The target was a bacterial anti-sigma factor antagonist.

Target sequence: MEIITREQNSLQIISLKGRLDASTAPQLQTNFEGNIVLGNRFFILNCQGVDYVSSGGLRVLLIMTKKVRALAGGLVLSNLHPFVEDLLTMAGFNKVIPTVASEEEAINLLTKGETK

Its site combined helical residues, including Ser55, Arg59, Leu62, Ile63 and Lys66, with loop residues such as Arg19 and Tyr52. The binder was an 82-residue minibinder that presented two helices.

Starting binder: SPEPSEEEIEEQIEFAKFEEKIDRAFKEKQELEERLEELKKEEEESGEEDKEELEEKKKKLRELNMKVGEKMLEIFLESEDD

The two are predicted to dock like this:
């Protein structure tokens, strides 16, 4: 799995390419934890290149979501393939992991405070 | 801060409890997915008469796998209620 990280307006934009599963999830978790140590609290996970999410991938997404919430930060998934988005929605995980269609929407959500 | 507050220590303990529960559910889900893959392979090698029985087993395993996924969501939601 390829991970490319960039910063925009104090947001960490993490672009993923490949499968997010038990064998690749540790790479994402290590990248995320390094960001937390550096003091970053707001993340966009761009999933345009993600063609599969397993239970191991879901585990890491939940752990990341819980961690940023405990730090008063935010995590948003963007650009999910319809198949992956449908899986998250059917299981109800979209209720706890914010998802949006594009990076631009994710930036707006995290910077404009359009949340309650 | 070089020294964690009492609140920070409590949050670390609660986070560790959450991770442990999620890990247990994930392992259970992973085992069910492995069994499903074994049945799919068996179905490809089986005669037509066995395929109906294997399909029923797969259906049951899919239902259990979904329930474990719901358990993972419940674990998350319970951790957020406090």
């Amino acid at each position: 799995m390829e991970i490319i990280t960039r910063e925009q307006n104090s947001l960490q934009i993490i672009s993923l390419k490949g499968r997010l599963d038990a064998s690749t999830a540790p790479q994402l978790q290590t990248n995320f934890e390094g960001n937390i140590v550096l003091g970053n609290r707001f993340f966009i996970l761009n999933c345009q290149g993600v063609d599969y999410v397993s239970s191991g991938g879901l585990r890491v997404l939940l752990i990341m979501t819980k961690k940023v919430r405990a730090l008063a930060g935010g995590l948003v998934l963007s650009n999910l393939h319809p198949f992956v988005e449908d899986l998250l929605t059917m299981a109800g995980f979209n209720k706890v992991i914010p998802t949006v269609a594009s990076e631009e929407e994710a930036i707006n959500l995290l910077t404009k405070g359009e949340t309650k | 801060s070089p020294e964690p507050s009492e609140e920070e220590i409590e949050e670390q303990i609660e986070f560790a409890k959450f991770e442990e529960k999620i890990d247990r559910a994930f392992k259970e889900k992973q085992e069910l997915e492995e069994r499903l893959e074994e049945l799919k392979k068996e179905e490809e090698e089986s005669g037509e008469e066995d395929k109906e029985e294997l399909e029923e087993k797969k259906k049951k395993l899919r239902e259990l796998n979904m329930k474990v996924g719901e358990k993972m969501l419940e674990i998350f939601l319970e951790s957020e209620d406090d």

All structures and binding outcomes here were computed, and none came from an assay.

## Candidate 1

Binder Ile22, which lay against target Arg59, was changed to Asp. Predicted binding after the change was far weaker. No reliable pose emerged, suggesting that the position needed nonpolar bulk more than a charge complementary to arginine.

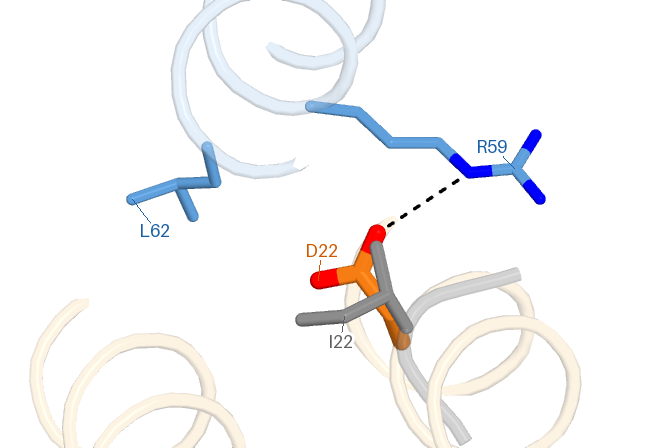
Ile22 to Asp beside target Arg59 and Leu62, with the old side chain gray, the new one orange and target residues blue. Throughout, dashed lines are the polar contacts of just the one model drawn; some don't hold up in repeat predictions, and the text doesn't count them.

## Candidate 2

Binder Asp23, salt-bridged to target Arg59, was changed to Leu. Predicted binding went down. Leucine only grazed Arg59, and the lost charge pairing was the likely cost.

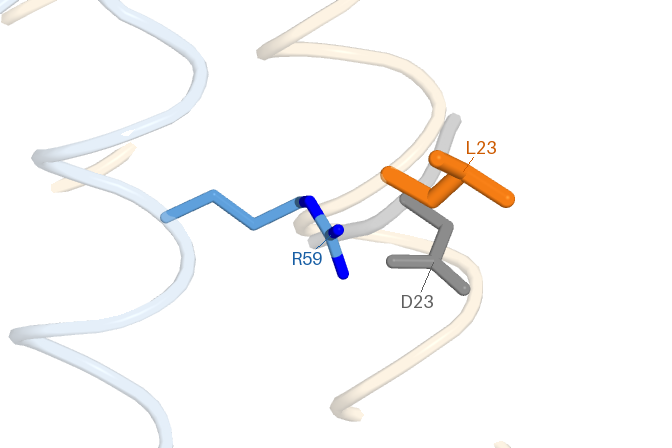
Asp23 to Leu beside target Arg59.

## Candidate 3

Binder Phe18, resting on target Ile63 and Lys66, was changed to Gln. Relative to the starting design, this candidate was predicted to bind far worse. Its placement was uncertain; a polar amide probably could not replace the ring's hydrophobic surface.

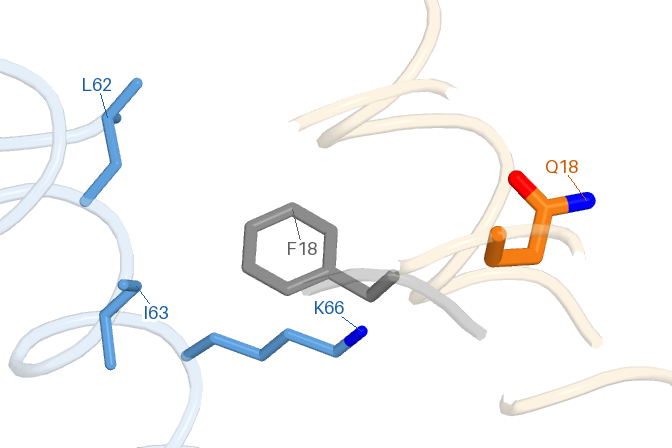
Phe18 to Gln near target Leu62, Ile63 and Lys66.

## Candidate 4

Binder Phe15 was changed to Val and Leu73 to Phe. Phe15 had touched target Ile63, Lys66 and Lys67, and Leu73 target Gly92, Phe93 and Val96. The variant showed greatly reduced predicted binding. Without a dependable pose, lost packing at 15 could not be distinguished from crowding at 73.

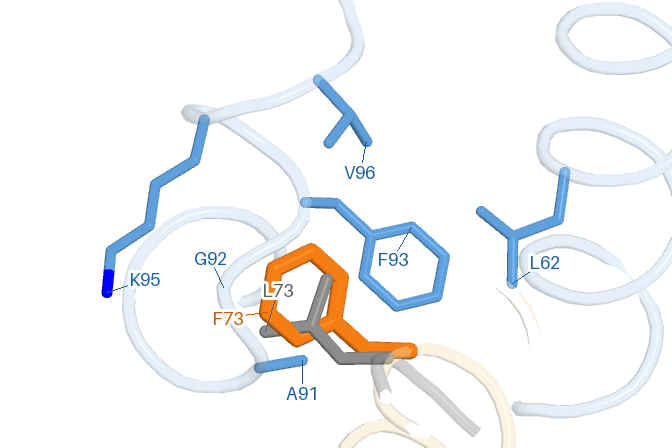
Leu73 to Phe near target Gly92, Phe93 and Val96.

## Candidate 5

Binder Ile22, against target Arg59, was changed to Leu, and Glu70, without a steady contact, to Gln. This form was predicted to grip the target more tightly, and both changes were carried forward. Leu22 reached target Leu62 and Ile63 as well as Arg59, while Gln70 made no lasting contact. Broader packing was the plausible reason, though neither change was tried alone.

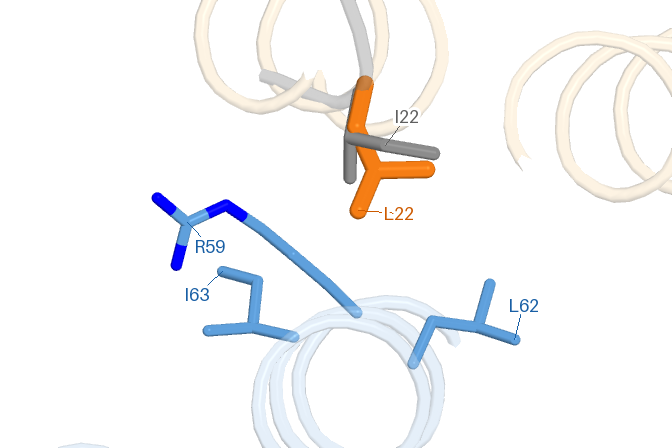
Ile22 to Leu near target Arg59, Leu62 and Ile63.

## Candidate 6

Binder Phe76 was changed to Ala and Glu80 to Tyr. Phe76 had nestled among target Leu62, Thr65, Lys66, Arg69 and Val96, while Glu80 formed salt bridges with Lys66 and Arg69. The candidate was expected to bind far worse. It had no credible pose, perhaps because ring and charge disappeared together.

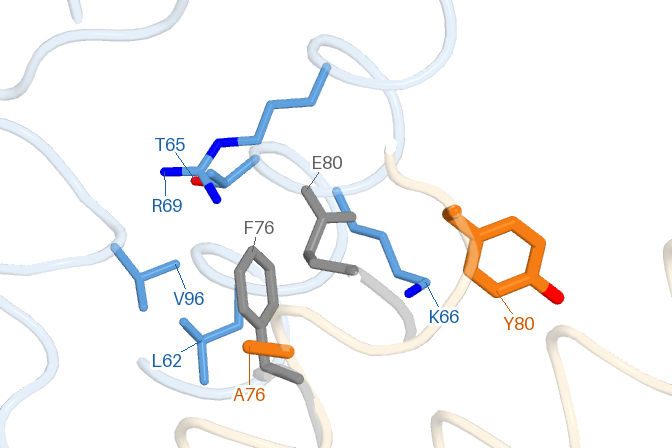
Phe76 to Ala and Glu80 to Tyr near target Leu62, Lys66 and Arg69.

## Candidate 7

Binder Val68, which had no steady target contact, was changed to Ile. Modelled binding afterward was stronger, making this the best design so far. Ile68 touched target Ser55, so one extra carbon apparently closed a small gap.

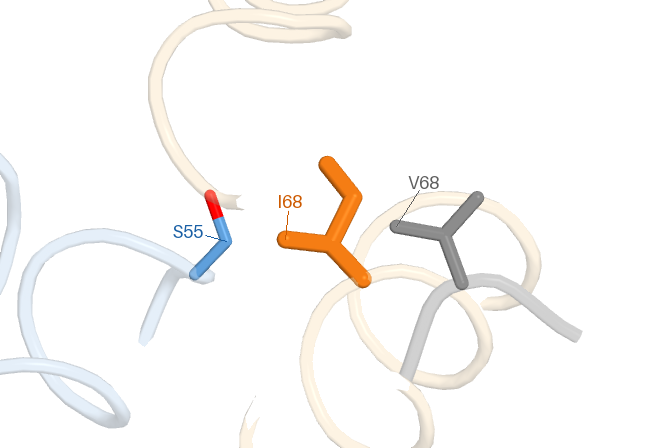
Val68 to Ile beside target Ser55.

## Candidate 8

Binder Arg62 was changed to Gln and Met72 to Glu. Arg62 had lain on target Phe83 and Leu87, hydrogen-bonding to Phe83's backbone; Met72 had touched target Ser55, Leu58 and Arg59. Predicted binding fell sharply. Gln62 kept the packing without the hydrogen bond, and Glu72 lost Leu58. Either loss could have contributed, as could placing a charge in a partly nonpolar patch.

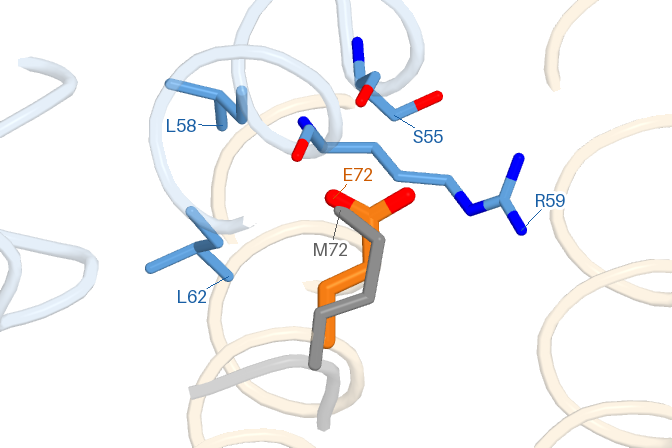
Met72 to Glu near target Ser55, Leu58 and Arg59.

## Candidate 9

Binder Asp23, paired with target Arg59, was changed to Gln, and Phe76, in the patch between target Leu62 and Val96, to Leu. Relative to the best design so far, predicted binding was far worse. No pose was trustworthy; the missing charge, the smaller side chain or both may have been responsible.

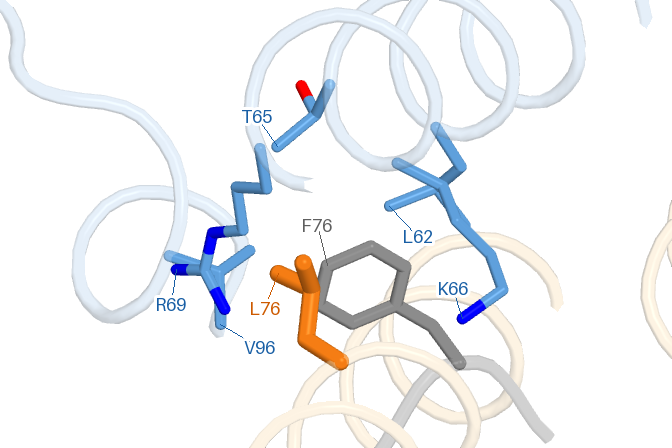
Phe76 to Leu, overlaid on the earlier pose, near target Leu62, Lys66 and Val96.

## Candidate 10

Binder Gly69, which skimmed target Leu58, Ala91 and Phe93, was changed to Ser, and Leu73, on target Gly92 and Val96, to Ala. The variant showed much reduced computed binding and could not be placed reliably. Serine may have crowded a close approach, while alanine offered less packing surface.

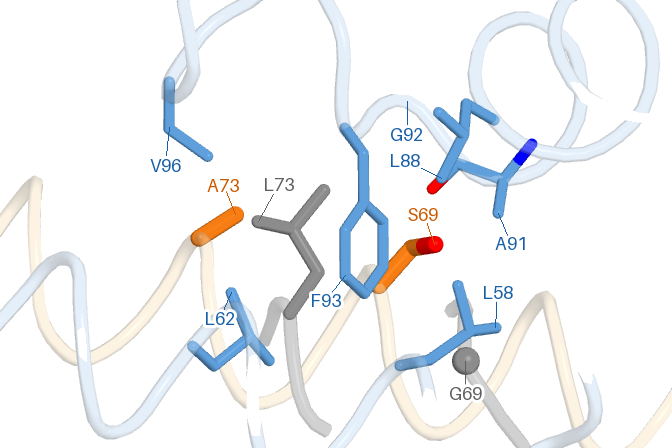
Gly69 to Ser and Leu73 to Ala, overlaid on the earlier pose, near target Leu58, Phe93 and Val96.

## Candidate 11

Binder Leu73, on target Gly92 and Val96, was changed to Tyr. This form was predicted to hold the target far less tightly. Tyr73 added target Phe93, but binder Glu37 lost its salt bridge to target Arg19, and binder Arg62 its backbone hydrogen bond. The larger ring may have shifted the binder.

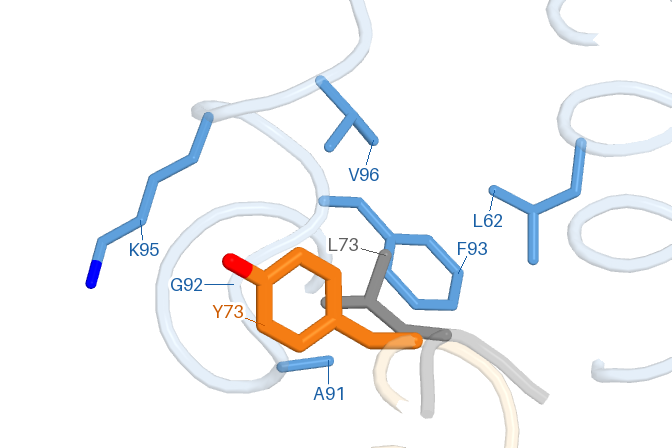
Leu73 to Tyr near target Gly92, Phe93 and Val96.

## Candidate 12

Binder Leu61, just brushing target Tyr52, was changed to Phe, and Phe76, between target Leu62 and Val96, to Gly. The candidate was expected to bind far worse, and its position was unresolved. Glycine removed the ring and tends to destabilize helices, although Phe61 could also have contributed.

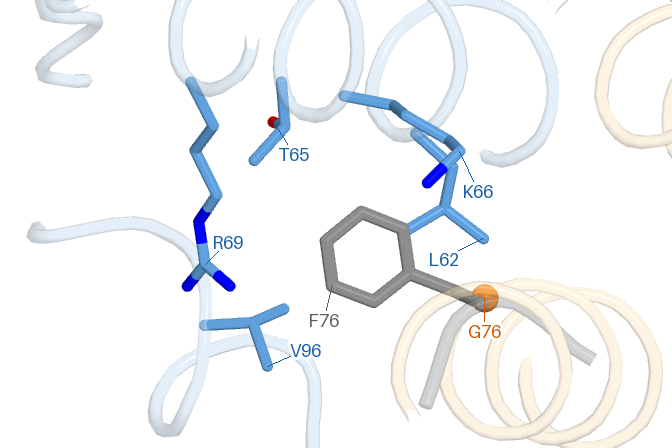
Phe76 to Gly, overlaid on the earlier pose, near target Leu62, Lys66 and Val96.

## Candidate 13

Binder Asn65 was changed to His and Met66 to Gln. Asn65 had hydrogen-bonded to target Tyr52 and the Ser55 backbone; Met66 had covered target Met90 and Ala91. Predicted binding afterward was far weaker. His65 scarcely reached Ser55 and Gln66 had no steady partner, so lost polar and nonpolar contacts probably both counted.

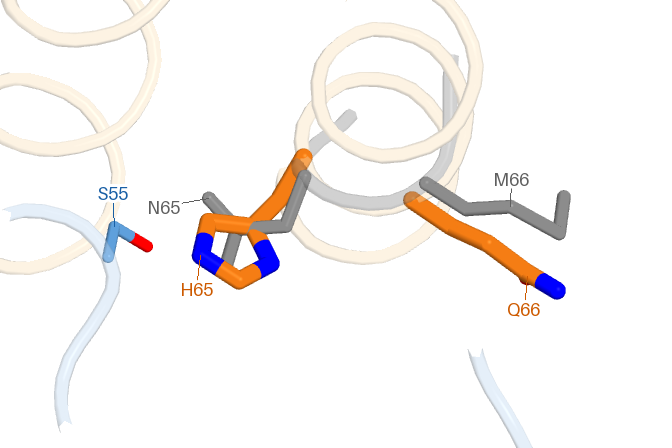
Asn65 to His and Met66 to Gln near target Ser55, with the old binder overlaid on the new pose.

## Candidate 14

Binder Arg62, on target Phe83 and Leu87, was changed to Met, and Glu80, paired with target Lys66 and Arg69, to Leu. Modelled binding dropped steeply. Met62 made no steady contact and Leu80 merely rested on Arg69, suggesting that these nonpolar replacements could not make up for the lost polar interactions.

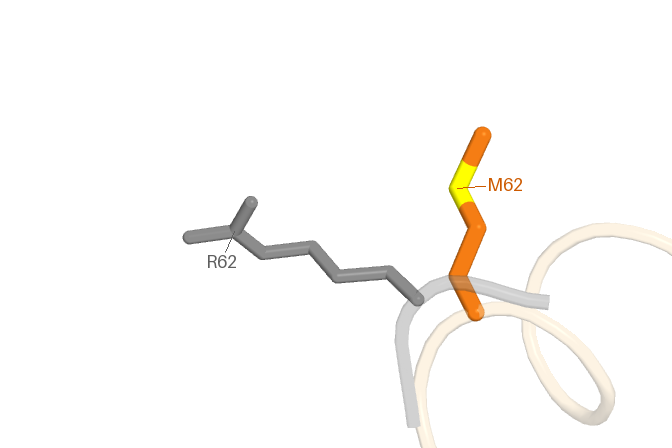
Arg62 to Met, with the old binder overlaid on the new pose and no target residue near enough to draw.

## Candidate 15

Binder Lys40, near the likewise positive target Arg19, was changed to Val, and Met66, on target Met90 and Ala91, to Ala. Relative to the best design so far, this candidate was predicted to bind better, and both changes were kept. Val40 made no steady contact, and Ala66 retained both partners. Binder Glu37 and Leu61 engaged target Tyr52, although Glu37's salt bridge and two hydrogen bonds to the target backbone disappeared. Relieved repulsion or a closer fit may have helped.

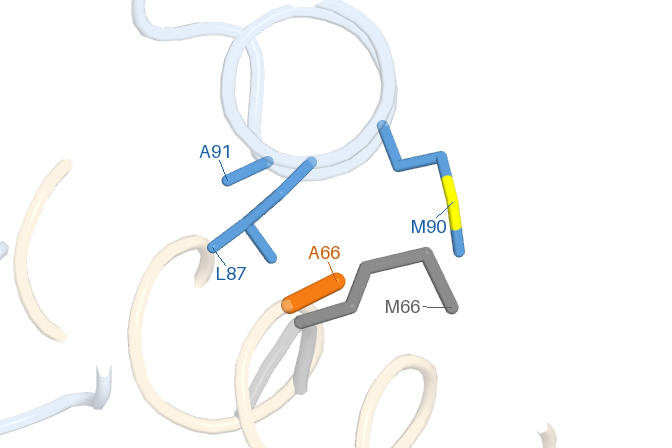
Met66 to Ala near target Leu87, Met90 and Ala91.

## Candidate 16

Binder Met72, on target Ser55, Leu58 and Arg59, was changed to Glu, and Glu80, paired with target Lys66 and Arg69, to Leu. The variant showed reduced predicted binding. Glu72 kept only Arg59 and Leu80 hardly reached its neighbors, so the loss probably reflected poorer packing, missing salt bridges or both.

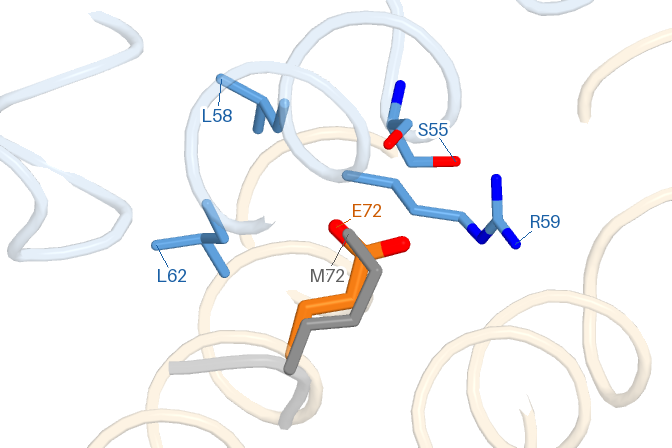
Met72 to Glu near target Ser55, Leu58 and Arg59.

## Candidate 17

Binder Met72, on target Ser55, Leu58 and Arg59, was changed to Gln, and Phe76, between target Leu62 and Val96, to Trp. This form's predicted grip was far looser. Trp76 kept the same neighbors, while Gln72 hydrogen-bonded to the Ser55 backbone but lost Leu58. Binder Phe18 and Leu22 also lost packing, hinting that the first helix had shifted.

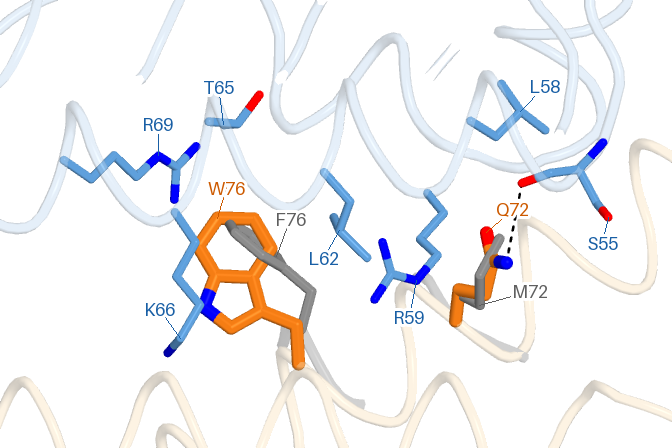
Met72 to Gln and Phe76 to Trp near target Ser55, Leu58, Leu62 and Lys66.

## Candidate 18

Binder Phe26, over target Ala22, Ser55, Gly56 and Arg59, was changed to His, and Leu73, on target Gly92 and Val96, to Met. The candidate was expected to bind far worse. His26 lost Ala22 but hydrogen-bonded to the Gly56 backbone, and Met73 traded Gly92 for target Phe93. These modest exchanges did not clearly explain so large a drop.

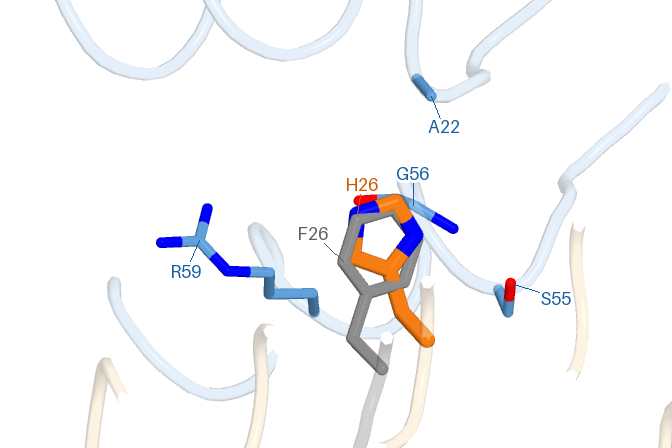
Phe26 to His near target Ala22, Ser55, Gly56 and Arg59.

## What the predictions favored

Candidate 15 was the best overall, with a confidently modelled interface and far better predicted binding than the start. It carried Ile22 to Leu, Lys40 to Val, Met66 to Ala, Val68 to Ile and Glu70 to Gln.

Final binder: SPEPSEEEIEEQIEFAKFEEKLDRAFKEKQELEERLEELVKEEEESGEEDKEELEEKKKKLRELNAKIGQKMLEIFLESEDD

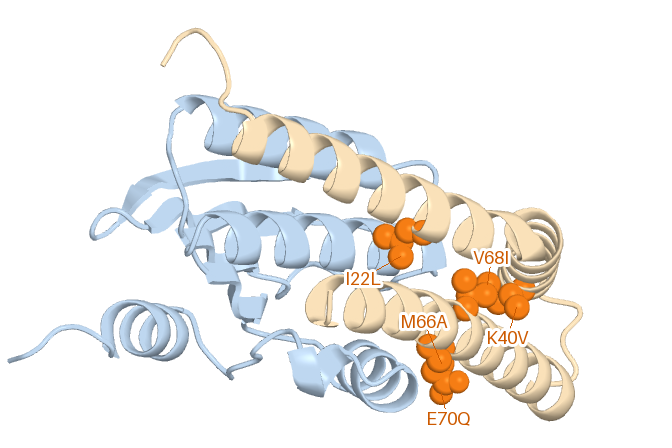
The final complex, with the target pale blue, the binder pale orange and changed side chains as orange spheres.

The predictions favored a nonpolar center: binder Phe15, Phe18, Leu22 and Phe26 along the target helix bearing Arg59 and Ile63, Ile68 at target Ser55, Met72 at target Leu58, and Leu73 and Phe76 at target Val96. Small residues suited binder positions 66 and 69, near target Ala91.

Around that center, they favored binder Asp23 against target Arg59, Glu80 against target Lys66 and Arg69, Asn65 hydrogen-bonded to target Tyr52, and Arg62 on target Phe83. Many of these preferences rested on paired changes and remained tentative.

The features to avoid were polar side chains at binder positions 18, 22 and 72, loss of the acids at 23 and 80, aromatic rings at 73, resizing Phe76, and possibly a positive charge facing target Arg19.